# Side-chain swaps in a minibinder against a Weeksellaceae cupin domain

The target was a cupin domain-containing protein from Weeksellaceae, possibly one domain of a longer chain. The site spanned several strands and their adjoining loops, where hydrophobic side chains lay among charged ones. All structures and outcomes here came from a predictive model, and binding was never measured.

Target sequence: MNILKYTDFFKDRPSVFQIKKTATQQQLAVALGQGAVLEKQNFSESTTLIMLKGEIKFSLPDVDLTFTELDFYEIPIDVEHEITGVEKENLFLIIKEMNNEPDNDLL

Starting binder, a helical design of 87 residues: DEEARRFAYHLLQLAYIYSEDQLVRLFRRVSGDRERRRRDLREAYRVADAVEELRRRHGFGEEARRYDREALARFRAVVEEIAAELQ

Computed backbone of the complex, before any changes:
């Protein structure tokens, strides 16, 4: 399996591929062409971003951060952020820790 | 209709991370004129039906997990909202 076969580097929208989803984890690959934007997100789950290729601008309310190949970042829970592709081809992973089985906890 | 099918597929994949409102805005932006919107909606319905059939046939197979029930439901809601705008 190769992520590049299931994603594209559009300039006007993100391309997303779900690698895996379990009861406890979601793994997404996100591709951004130059200037493409993953619109504002607010994750309530613990989330790790891992750069695979290129460069992105990661926008927080008060600051912009730049991530390049193999950088990683723990996205702050419940903080609005937006991601813009800087290079021609920008690829990163989003790994979210999930727990959506509250009724199972009662057993 | 390859372009429209690819758009529908990528929009469904975005349902794993985008809200319904974000998907609707994206659909409107990319599928801007009435004829393109009809074409894109036709392919969106076809993609939704194809993914649902794969999930039904395979149950918990790898492909069914990729298009899990929540993302597919969100995608269908978006398609229906866009379709209502053409009426």
């Amino acid at each position: 399996m190769n992520i590049l076969k299931y994603t594209d580097f559009f300039k006007d929208r993100p391309s997303v591929f779900q690698i895996k989803k379990t009861a406890t984890q979601q793994q997404l690959a996100v591709a951004l062409g130059q200037g493409a934007v993953l619109e504002k997100q607010n994750f309530s789950e613990s989330t790790t971003l891992i750069m695979l290729k290129g460069e992105i601008k990661f926008s927080l309310p008060d600051v912009d951060l730049t991530f390049t190949e193999l950088d990683f970042y723990e996205i702050p829970i419940d903080v609005e952020h937006e991601i813009t592709g800087v290079e021609k081809e920008n690829l990163f992973l989003i790994i979210k820790e999930m727990n959506n089985e509250p009724d199972n906890d009662l057993l | 209709d390859e372009e429209a099918r690819r758009f529908a597929y990528h929009l469904l994949q975005l349902a794993y991370i985008y809200s319904e409102d974000q998907l609707v805005r994206l659909f409107r932006r990319v599928s801007g004129d009435r004829e393109r919107r009809r074409r894109d909606l036709r392919e969106a319905y076809r993609v939704a039906d194809a993914v649902e059939e794969l999930r039904r046939r395979h149950g918990f197979g790898e492909e069914a997990r990729r298009y899990d029930r929540e993302a597919l439901a969100r995608f269908r809601a978006v398609v229906e909202e866009i379709a209502a705008e053409l009426q």

Each round altered the running best, initially this binder, and was compared with it.

## Round 1

R6N replaced a helix 1 arginine that formed a salt bridge with target D8. Computed binding was essentially unchanged. Asparagine made no steady contact and a few other contacts lapsed, suggesting that the bridge contributed little. The swap was not kept.

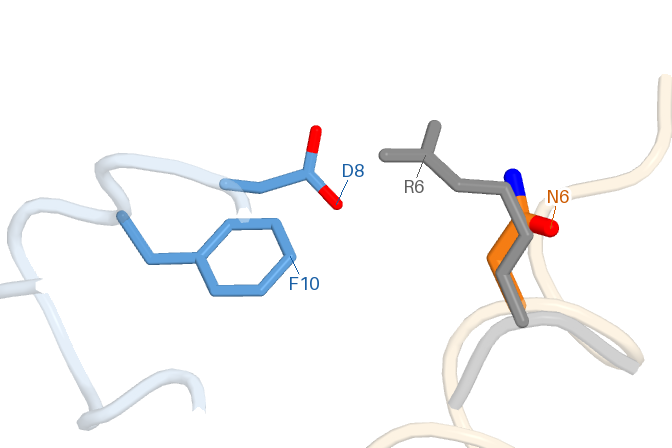
R6N near target D8 and F10, with the old side chain gray, the new one orange and target residues blue. Only one of the repeated predictions is pictured each time, with dashes for its possible hydrogen bonds; only those that persist from model to model count as bonds in the text.

## Round 2

In Y18N+R66L, binder loop residue Y18 had hydrogen-bonded to the backbone of target V37 and E39 and rested against L38, E39 and Q41. Binder R66, in helix 4, had lain against target F17. The variant scored far below the running best and could not be placed reliably. Losing the well-connected tyrosine was a plausible cause, although R66L may have contributed.

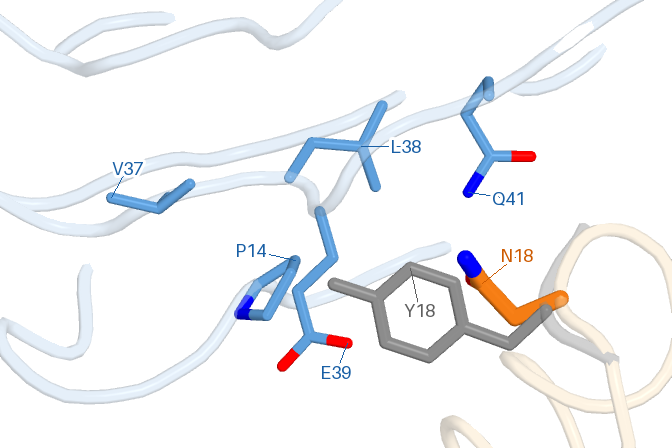
Y18N overlaid on the earlier pose, with target V37, L38 and E39.

## Round 3

Y18W+R25I exchanged the same tyrosine and removed a helix 2 salt bridge to target E39. The predicted loss was large, and the model found no dependable binding position. Tryptophan is aromatic but bulkier and lacks the hydroxyl; its effect could not be separated from that of the missing bridge.

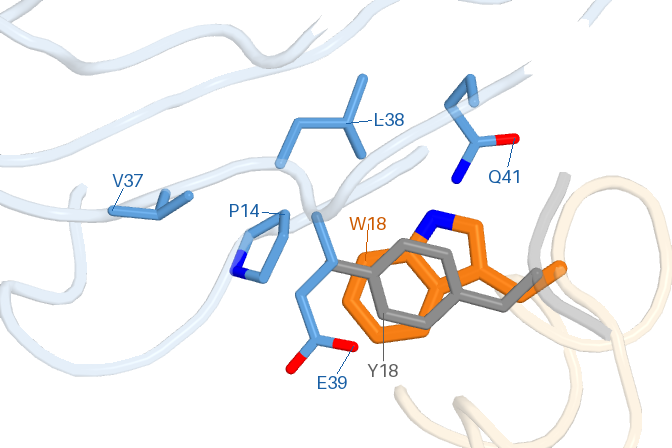
Y18W overlaid on the earlier pose, with target L38, E39 and Q41.

## Round 4

R66Q+D68Y altered the binder arginine beside target F17 and a loop aspartate that formed a salt bridge with target K21. By the model, this design was less likely to bind, and its placement was uncertain. Losing the acid opposite the lysine may have mattered, but neither swap was tested alone.

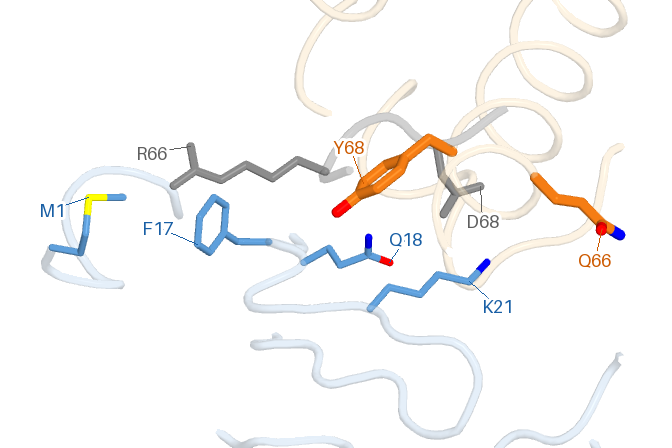
R66Q+D68Y overlaid on the earlier pose, with target F17 and K21.

## Round 5

Y18L changed only the binder tyrosine that met the target's V37–Q41 stretch. Computed binding fell sharply, leaving no trustworthy pose. Hydrophobic character alone evidently did not suffice: the position probably needed tyrosine's flat ring, its hydrogen-bonding hydroxyl, or both.

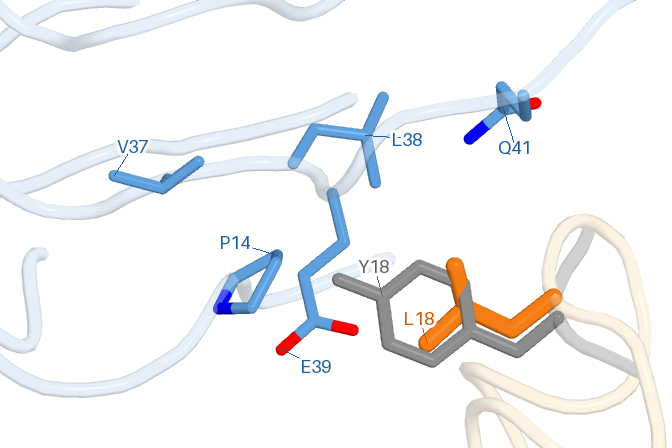
Y18L with target P14, V37, L38, E39 and Q41.

## Round 6

Y16H replaced a helix 1 tyrosine that leaned on target Q18. The variant scored far above the running best and took its place. Histidine retained the Q18 contact, and its backbone now hydrogen-bonded to target Q26. The smaller ring may have let the helix settle more favorably against these glutamines.

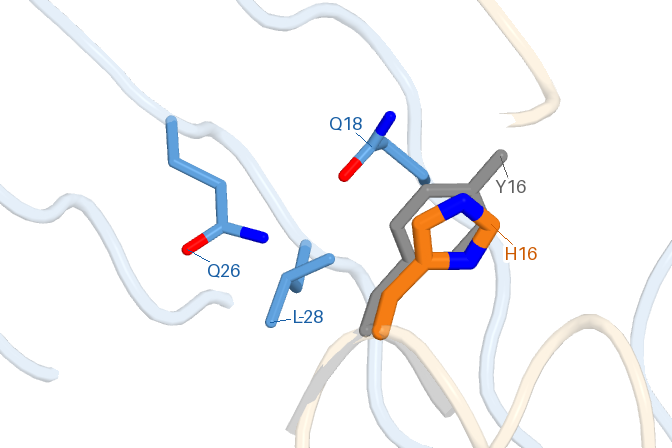
Y16H with target Q18, Q26 and L28.

## Round 7

In F7V+D68S, binder F7 of helix 1 had only grazed target R13, while binder D68 had paired with target K21 and lain near the like-charged D103. The result was a predicted loss. Valine remained marginal, and serine scarcely reached target Q18 and K21. Binder E70 picked up a bridge to K21, but binder Y18 and R65 lost hydrogen bonds to target V37 and Q18, respectively. As in round 4, removing the aspartate was a possible but unisolated cause.

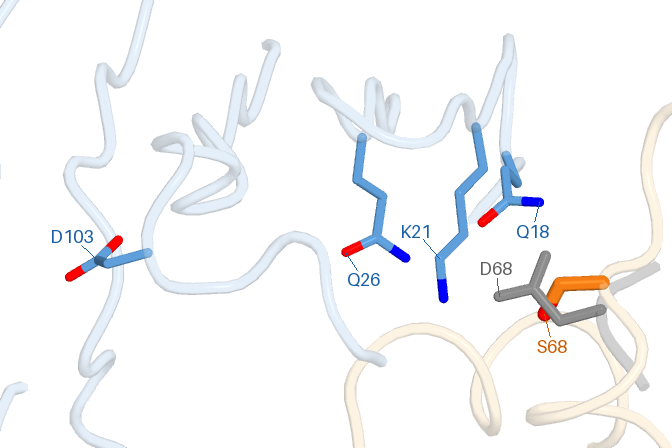
D68S with target Q18, K21 and D103.

## Round 8

Y18G+R69E removed the binder ring lying against target P14, L38 and E39, and reversed a helix 5 charge at the fringe of target D103 and D105. The design was much less likely to bind, by the model, and had no reliable pose. Glutamate might have repelled those aspartates, but round 5 suggested that losing the tyrosine could suffice.

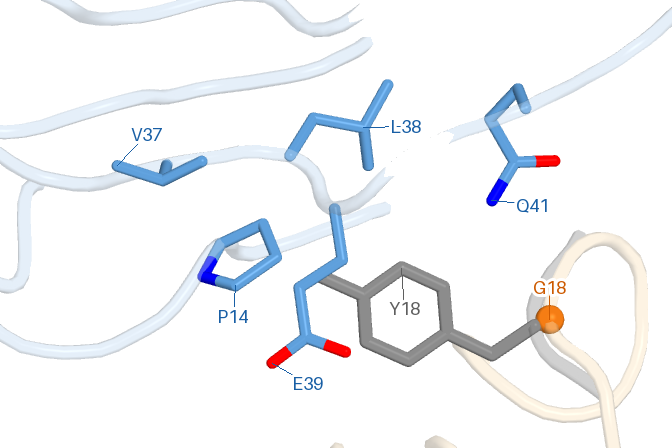
Y18G overlaid on the earlier pose, with target P14, L38 and E39.

## Round 9

H10N replaced a helix 1 histidine that hydrogen-bonded to target D8 and touched both D8 and F10. Computed binding went up, and the swap was carried forward. Asparagine stayed against target F10 but hydrogen-bonded instead to R13 and the P14 backbone, while binder F7 settled against target R13. A short amide, able to donate and accept hydrogen bonds, appeared well matched to this loop.

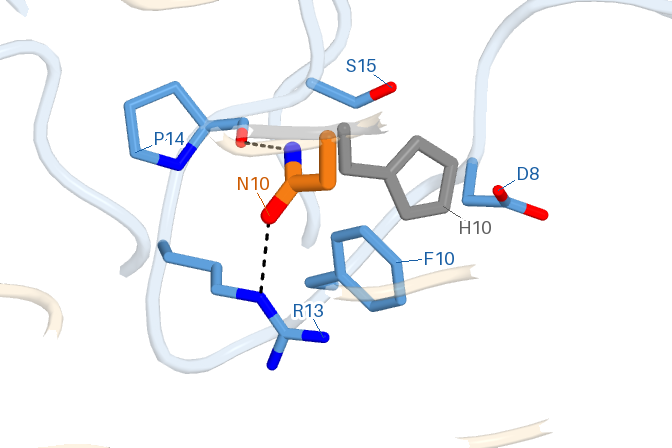
H10N with target D8, F10, R13 and P14.

## Round 10

V30E put an acid in place of a helix 2 valine that rested on target R13. The variant scored below the running best. Glutamate formed a salt bridge with R13 but also approached target D12, and binder N10 lost contact with target F10. Repulsion and lost nonpolar contact probably outweighed the new ion pair.

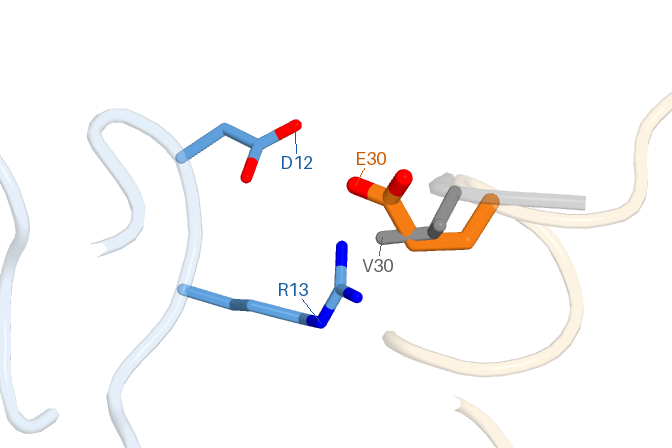
V30E with target D12 and R13.

## Round 11

Q22E altered a helix 2 glutamine that hydrogen-bonded to the backbone of target K40. A large predicted loss followed, with no settled placement. Glutamate has nearly the same shape but cannot donate a hydrogen bond, and its charge may have been unwelcome near target E39.

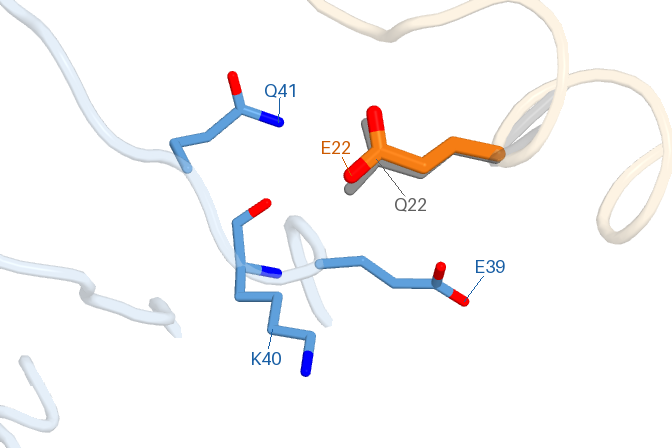
Q22E overlaid on the earlier pose, with target E39, K40 and Q41.

## Round 12

N10Y+R66V replaced the binder asparagine bonded to target R13 and P14, and the arginine lying against target M1 and F17. Computed binding went down. Tyrosine touched target F10, R13 and S15 and kept the P14 bond, but lacked the hydrogen bond to R13. Valine left M1 and F17, only brushing target Q18. Either loss might have outweighed the contacts gained elsewhere.

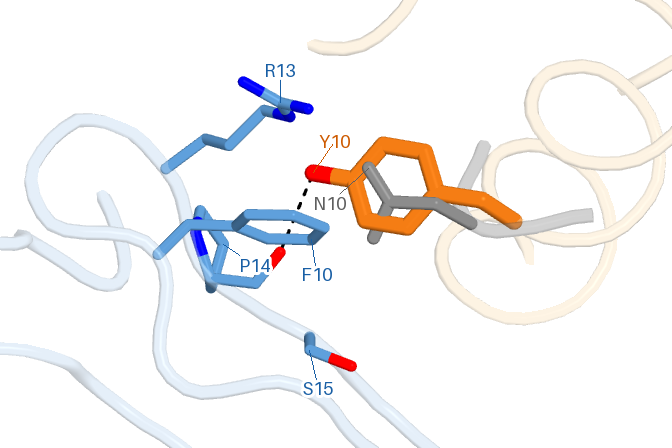
N10Y with target F10, R13, P14 and S15.

## Round 13

Q13R replaced a helix 1 glutamine that lay on target V16 and F17 and hydrogen-bonded to the Q18 backbone. The variant scored about level with the running best and was not kept. Arginine turned to target Y6, touching it and bonding to its backbone, while binder R66 gained a bond to the target I19 backbone. These changes apparently balanced out.

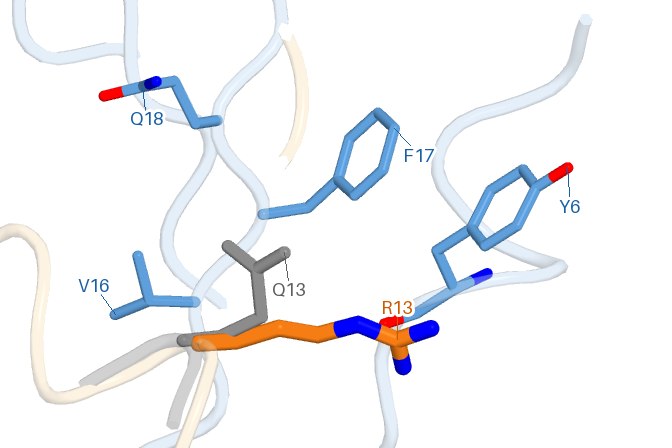
Q13R with target Y6, V16, F17 and Q18.

## Round 14

N10R lengthened the binder side chain that met target F10, R13 and P14. The model rated this design less likely to bind. Arginine reached target Y6 and F10 and formed a salt bridge with D8, but gave up the bonds to R13 and P14. Like the histidine and tyrosine comparisons, this suggested that the loop preferred a compact amide.

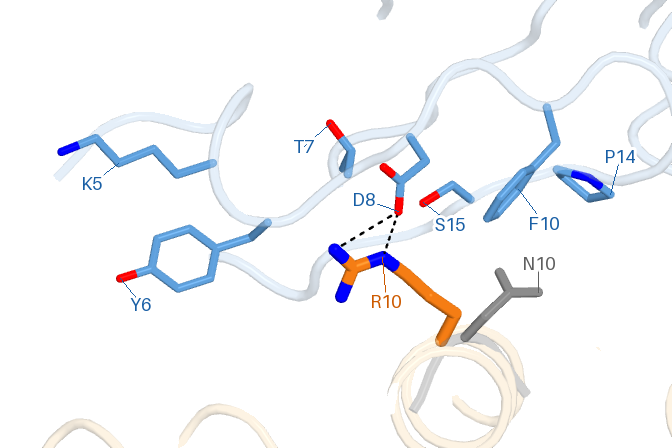
N10R with target Y6, D8, F10 and P14.

## Round 15

Q13G+R66H removed the binder glutamine's side chain from target V16, F17 and Q18, and replaced the arginine against target M1 and F17. The pair gave a predicted gain and became the running best. Glycine barely reached V16, whereas histidine kept the M1 and F17 contacts and hydrogen-bonded to the Q18 and I19 backbone. Glycine may have made room for histidine at this strand, but neither swap could be credited alone.

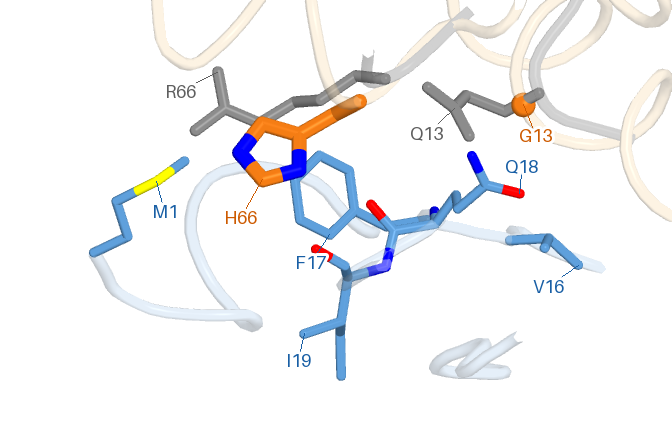
Q13G+R66H with target M1, V16, F17, Q18 and I19.

## Round 16

F7S+G13L changed two helix 1 residues that only skimmed target R13 and V16, respectively. Computed binding dropped steeply. Serine hydrogen-bonded to target R13 while binder N10 lost its bond to that residue, and leucine made only glancing contact with target Y6, V16 and F17. Disturbance around N10 or crowding near H66 was conceivable, but the contacts did not explain so large a drop.

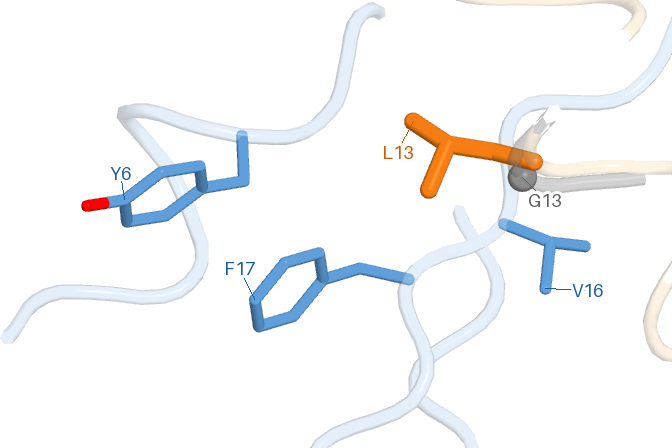
G13L with target Y6, V16 and F17.

## Round 17

R6Y+H66Y replaced the binder arginine that met target D8 and F10, and the histidine bonded to the target Q18 and I19 backbone. The variant scored below the running best. Binder Y6 still touched D8 and F10, with a hydrogen bond replacing the salt bridge. Binder Y66 stayed against target M1 and F17 but lost the backbone bonds. Given the tolerance at position 6 in round 1, this seemed the likelier cause.

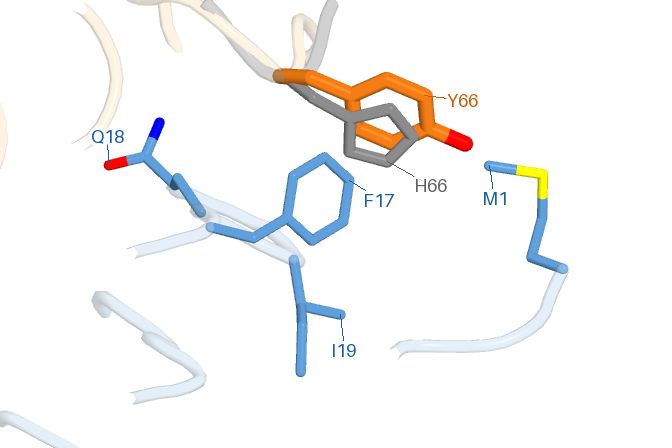
H66Y with target M1, F17, Q18 and I19.

## Round 18

L14F enlarged a helix 1 leucine that sat against target P14 and V16. The predicted loss was large. Phenylalanine touched the same residues, and binder I17 lost contact with target Q41. The rigid ring may have fitted poorly, though these small contact changes hardly accounted for the effect.

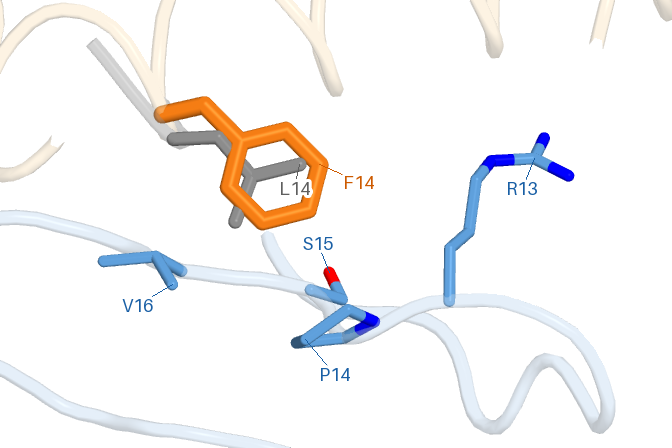
L14F with target P14, S15 and V16.

## Final design and target preferences

The best design, from round 15, carried H10N+Q13G+Y16H+R66H. It scored far above the starting binder, with a confidently predicted interface.

Final sequence: DEEARRFAYNLLGLAHIYSEDQLVRLFRRVSGDRERRRRDLREAYRVADAVEELRRRHGFGEEARHYDREALARFRAVVEEIAAELQ

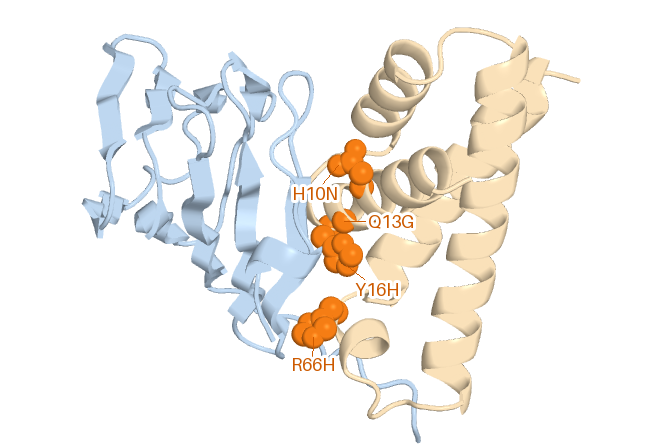
The final complex, with the target pale blue, the binder pale orange and side chains differing from the start as orange spheres.

The predictions favored a nonpolar center, with binder L14 on target P14 and V16, and binder I17 (never varied) on target V16, L28, Q41 and F43. Beside it, they favored tyrosine at binder position 18, against target L38 and E39, and neutral glutamine at 22. Compact polar side chains were preferred elsewhere: asparagine at 10 for the target R13–P14 loop, histidine at 16 beside target Q18, and histidine at 66, together with glycine at 13, along the target F17–I19 strand.

At the rim, the best design kept binder R25 opposite target E39, R29 opposite D12, and D68 and E70 opposite K21, although none was tested alone. Binder position 6 tolerated losing its charge. The predictions argued against replacing binder Y18, putting larger side chains at 10 or 14, and placing acids at 22 or 30, near the target's own acidic residues. A new salt bridge did not ensure a predicted gain when it displaced well-fitted packing or hydrogen bonds.